# Fitting a minibinder to a UPF0125 protein

A phenylalanine sits on a loop of our target, the UPF0125 protein CMD83_18790 from a Gammaproteobacteria bacterium, offering an aromatic ring amid charged side chains. Facing it is a helical minibinder of 66 residues. All structures here come from a model, and binding effects are predicted from those structures, never measured.

Target: MRSANGRTSSMAAEGSVLPVEVAFGLPDAQVVIELSVPEGTTLGEALERADLQRFFPDIDFGSLPKGIFGEVRPADTVLAAHDRVEVYRPVERDPKRARRERVAAEREAARRG

Starting binder: MSLREEIIELLEATEKLVKEQGSEKEQLYVLPISYALKALESGDEIMMRKAKRYAERIYRKYKARQ

In silico complex, binder last:
């Protein structure tokens, strides 16, 4: 008897949209998802639309760093036309990087001490 | 120098660093390359300006590893 509740789909069809991309992957298995999103859409919202989990079911994308054009950004970052949202791979064991991280942690602990 | 030429020079300079470091397959390198090639193919000035900024950032990251 009652349709639930108003009409919203025609506004979405006629609103301003921006072309953006979401990217993740390895050299041989890159996924780039092109989206049209409403103006004002954030990084986090674009990631939800992209649904990367479908392509990489074993990866917890919520725990990975995310950014735009090589820089980590907060989830509430507002997107502009042609932005590419990126999800970065888990930290690999790079001995030099691991050493630098240990040294930084040791320096921070000493400062607090 | 044209925006196209600037992007190409940045990509070539970064490729040299990446080959010296053995990092050709890193996501940090592969993602900017694909974006920049798409931007160059499109000819869209906004996209190409973003590609240049992206390439500059990635170049600096690989340079800092030296």

Substitutions are always in the binder. Each mutant is built on and compared with the running best, initially the starting design.

## Y35D

Y35D is predicted to be a large regression. The binder's Y35, on helix 2, rests against that phenylalanine, target F69, and against R84, while hydrogen bonding to the H82 backbone. With aspartate, the model finds no reliable pose. A short, charged side chain probably cannot replace the ring's packing.

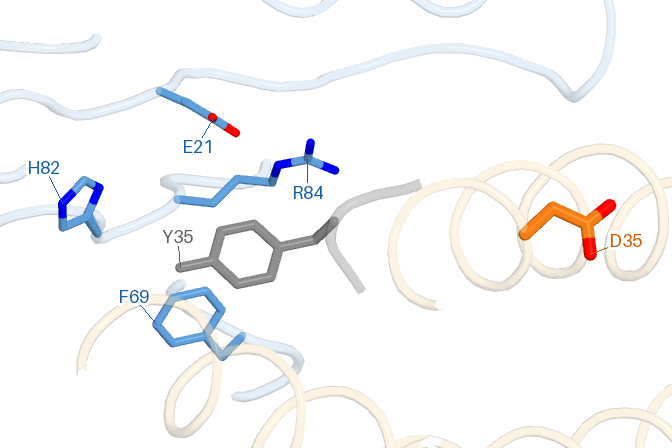
Y35D overlaid on the earlier pose near target F69, H82 and R84, with the old side chain gray, the new one orange and target residues blue. These views use one predicted model apiece and draw its polar contacts as dashes; the text counts only contacts that most of the models share.

## Y35V

Computed binding for Y35V is much weaker, and the complex is again uncertain. Valine is hydrophobic, but it lacks the reach and hydroxyl that seem to let tyrosine engage target F69 and H82 together.

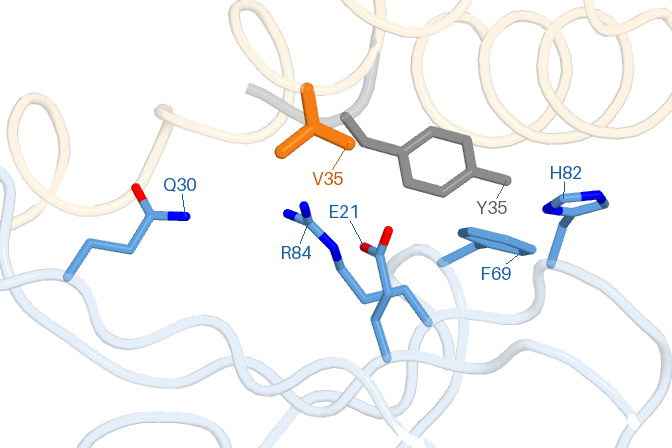
Y35V overlaid on the earlier pose, with target F69, H82 and R84.

## L31Y and S34H

This pair is likely a major setback. On helix 2, L31 lies against target Q30 and E86, and S34 hydrogen bonds to target Q30 and R84. Both replacements are bulkier and might crowd the interface, but no convincing pose emerges and neither can be singled out.

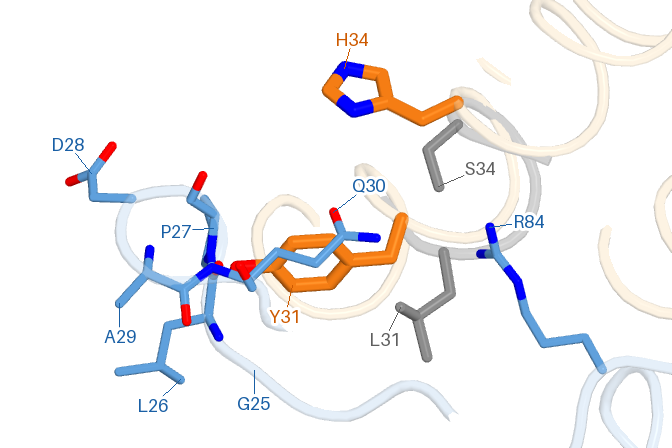
L31Y and S34H overlaid on the earlier pose, near target Q30 and R84.

## V30W

Per the model, binding moves upward with V30W. Valine and tryptophan at this helix 2 position both just graze target Q30, so the contacts leave the gain unexplained. This mutant becomes the running best.

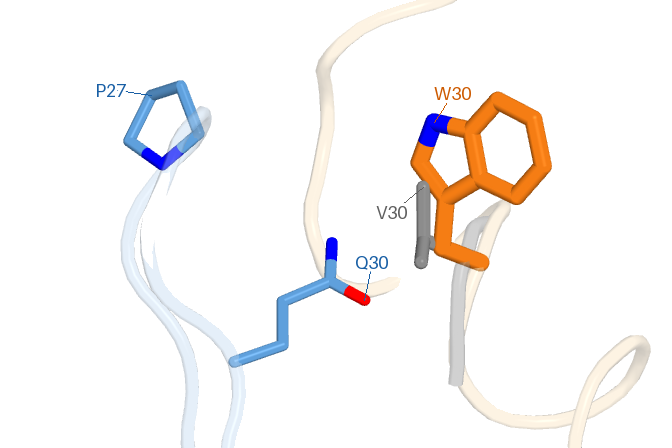
V30W beside target P27 and Q30.

## Q27I and M47R

With Q27I and M47R, predicted affinity diminishes. The binder's Q27, on helix 2, hydrogen bonds to the backbone of target V87 and R89; isoleucine cannot, and only brushes G25. On helix 3, R47 keeps methionine's contact with target H82 and adds a salt bridge to E21. The lost hydrogen bonds may outweigh that bridge.

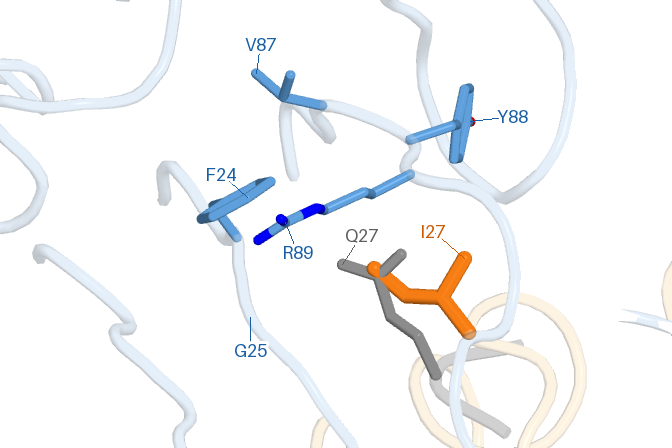
Q27I with target G25, V87 and R89.

## Y35L

With Y35L in place, the binder is expected to bind far worse, and the model cannot position it confidently. Leucine reaches farther than valine, yet has no flat ring for target F69 or hydroxyl for H82. Hydrophobic bulk alone appears insufficient.

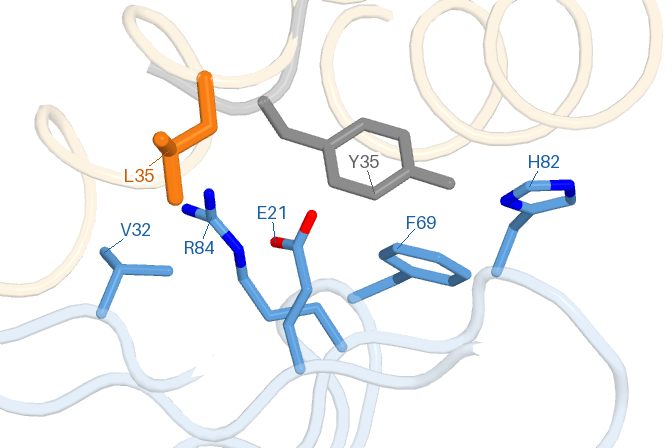
Y35L overlaid on the earlier pose, with target F69, H82 and R84.

## K50F

K50F registers as a steep predicted regression. On helix 3, lysine lays its chain against target F69 and H82, while its charged tip hydrogen bonds to the A81 backbone and pairs with D83. Phenylalanine can make neither polar interaction, which may be why no dependable pose remains.

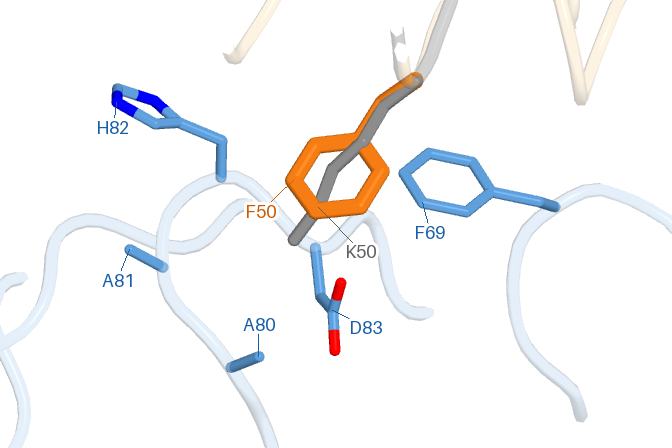
K50F overlaid on the earlier pose, with target F69, A81, H82 and D83.

## R57L

Computed binding for R57L is essentially unaltered. Arginine, on helix 3, forms a salt bridge with target E71 and a hydrogen bond to the F69 backbone. Leucine gives up both and settles against G70 and E71. Elsewhere, binder Q27 loses its bond to target R89, but new packing, including binder W30 on target P27 and binder L31 on target Y88, may compensate. The running best keeps R57.

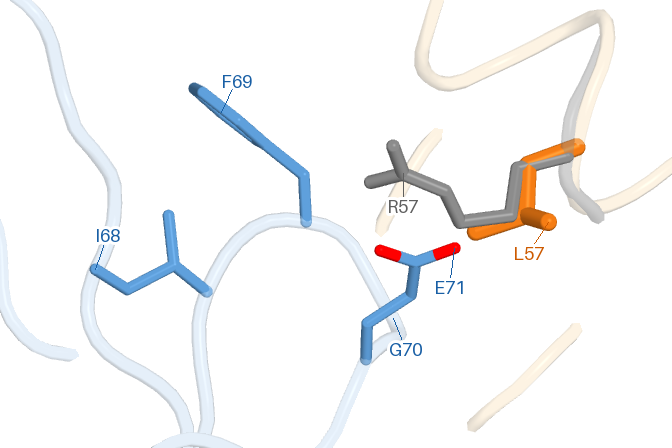
R57L with target F69, G70 and E71.

## Q27I and Y35N

This mutant is likely a severe setback, with no trustworthy pose. It removes both the glutamine that bonds to the target backbone and the tyrosine that covers target F69. The earlier Y35 mutants suggest that losing the ring could suffice, though the effects are not separated here.

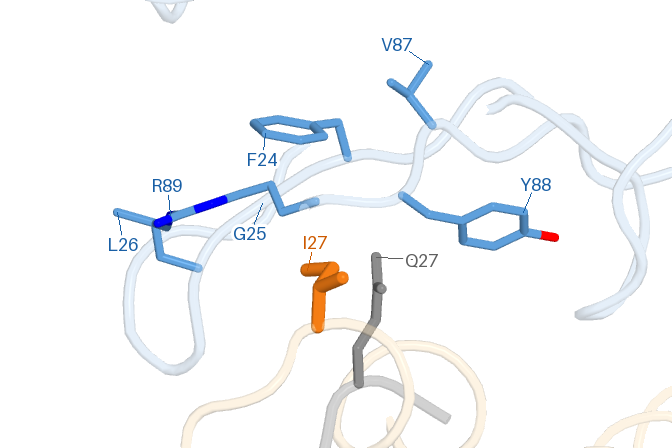
Q27I with target V87, Y88 and R89.

## K50Y and Y54S

Per the model, binding falls sharply after K50Y and Y54S. The binder's Y54, a turn along from K50, touches target F69 and hydrogen bonds to E86. Serine is probably too short for either job, and tyrosine at 50 has no charge for target D83. The resulting pose is unresolved.

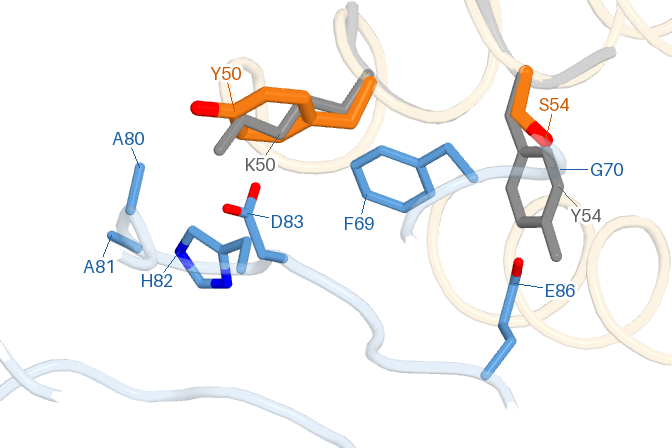
K50Y and Y54S overlaid on the earlier pose, with target F69, D83 and E86.

## M47N and R57Y

With M47N and R57Y, predicted affinity is greatly diminished. N47 stays against target H82 and adds a hydrogen bond. Y57 lies on target G70 and E71, without arginine's salt bridge or backbone bond. Leucine gave up those same bonds with little effect, so the contacts do not fully explain this drop.

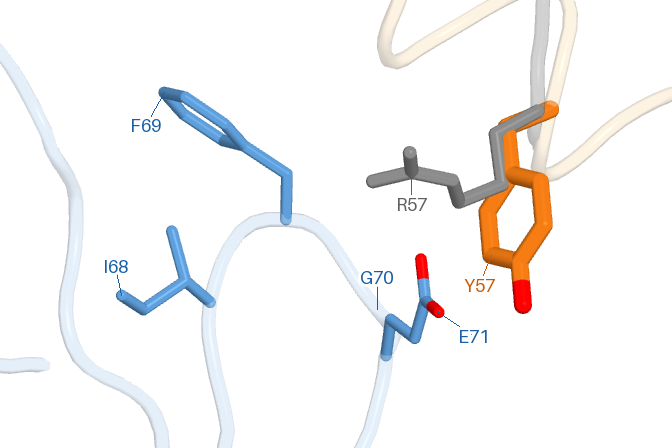
R57Y with target F69, G70 and E71.

## K50Q and Y54F

Carrying K50Q and Y54F, the binder is predicted to bind worse. Both residues still touch target F69, and Q50 preserves the bond to the A81 backbone. Gone are lysine's contacts with target D83 and H82, and tyrosine's hydrogen bond to E86. Retaining the F69 packing may explain why the loss is milder than for the previous pair at these positions.

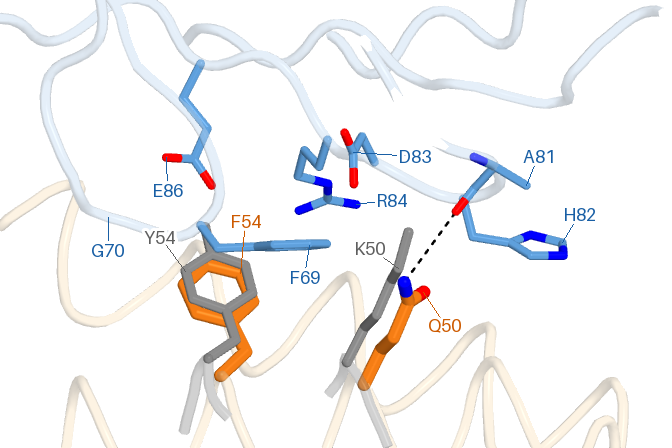
K50Q and Y54F with target F69, A81, D83 and E86.

## K25R and L31F

K25R with L31F is predicted to be a large improvement. In a binder loop, R25 rests on target P27, which lysine only skims in the running best. F31 keeps leucine's contact with target E86 and extends to A23 and Y88, though its backbone bond to R84 disappears. Binder Q27 also loses its bond to target V87 while gaining contact with Y88.

The broad ring probably fills this patch better, but the gain belongs to the pair. Both substitutions join V30W in the running best.

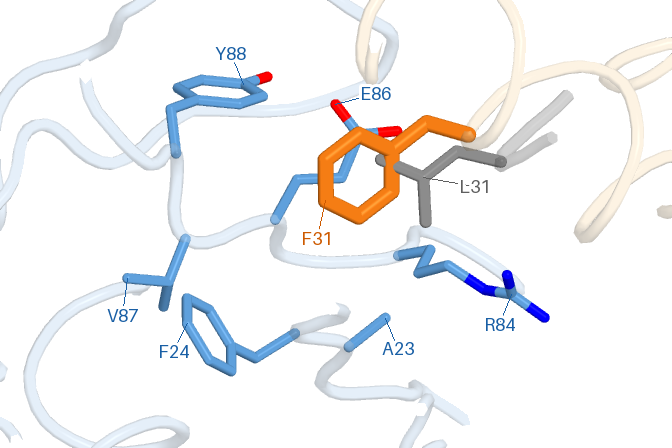
L31F with target A23, E86 and Y88.

## R57L alongside R25 and F31

Computed binding for R57L is now much weaker. Leucine again forfeits the salt bridge to target E71 and the F69 backbone bond, and this time touches only E71. New contacts from binder Q27 and F31 apparently cannot compensate. The contacts do not settle why the cost differs, but tolerance of a substitution can depend on the surrounding design.

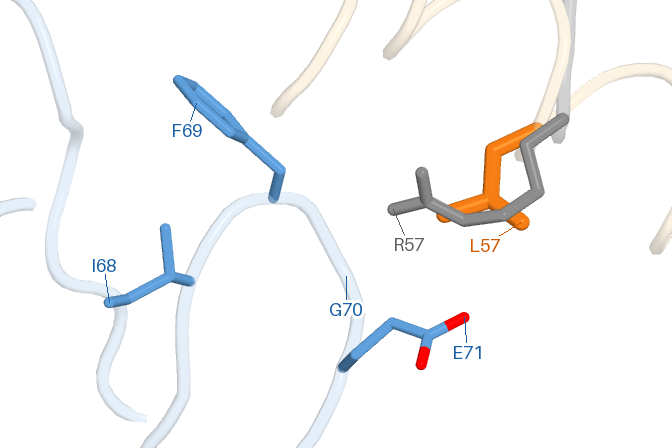
R57L with target F69, G70 and E71.

## F31Y and Y35K

This pair is likely a heavy setback, leaving no credible pose. F31Y adds a hydroxyl to the ring facing target A23 and Y88, while Y35K puts a positive charge near target R84. Since every other mutant lacking Y35 also fares badly, this says little about tyrosine at 31.

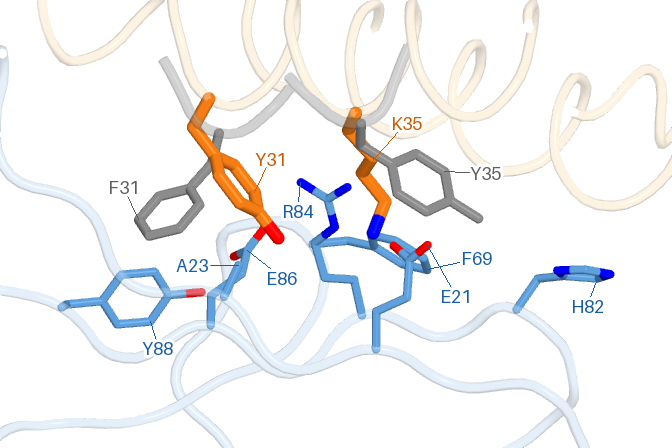
F31Y and Y35K overlaid on the earlier pose, with target A23, F69, R84 and Y88.

## S34T

Per the model, binding moves neither up nor down appreciably with S34T. Threonine retains serine's hydrogen bond to target R84, and its extra methyl seems to add little. The running best keeps S34.

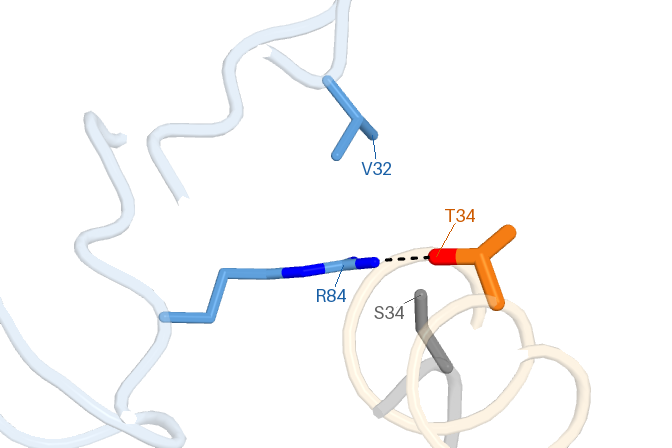
S34T with target V32 and R84.

## What this target wants

The best design overall carries K25R, V30W and L31F. Its modelled interface is confident, and it is predicted to bind far better than the start.

Final binder: MSLREEIIELLEATEKLVKEQGSEREQLYWFPISYALKALESGDEIMMRKAKRYAERIYRKYKARQ

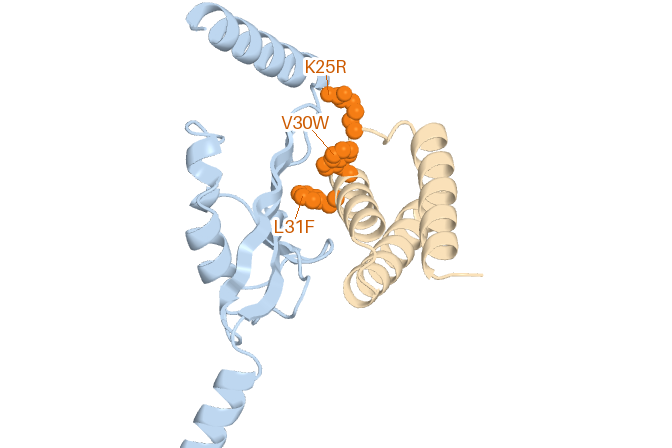
The final complex, with the target pale blue, the binder pale orange and side chains that differ from the start as orange spheres.

The predictions favor surrounding target F69 with side chains that both pack and make polar bonds: binder Y35 reaching H82, K50 pairing with D83, and Y54 bonding to E86. Arginine at 57 adds a salt bridge to target E71, and binder K38, never varied, pairs with target E21 and E34.

Along helix 2, they favor tryptophan at 30, a small hydroxyl side chain at 34, and phenylalanine at 31 together with arginine at 25 in the preceding loop. Glutamine at 27 looks worth keeping for its bond to the target backbone, though it was only changed in pairs.

They argue against aliphatic or charged replacements for Y35, an aromatic ring at 50, and giving up R57 once R25 and F31 are in place.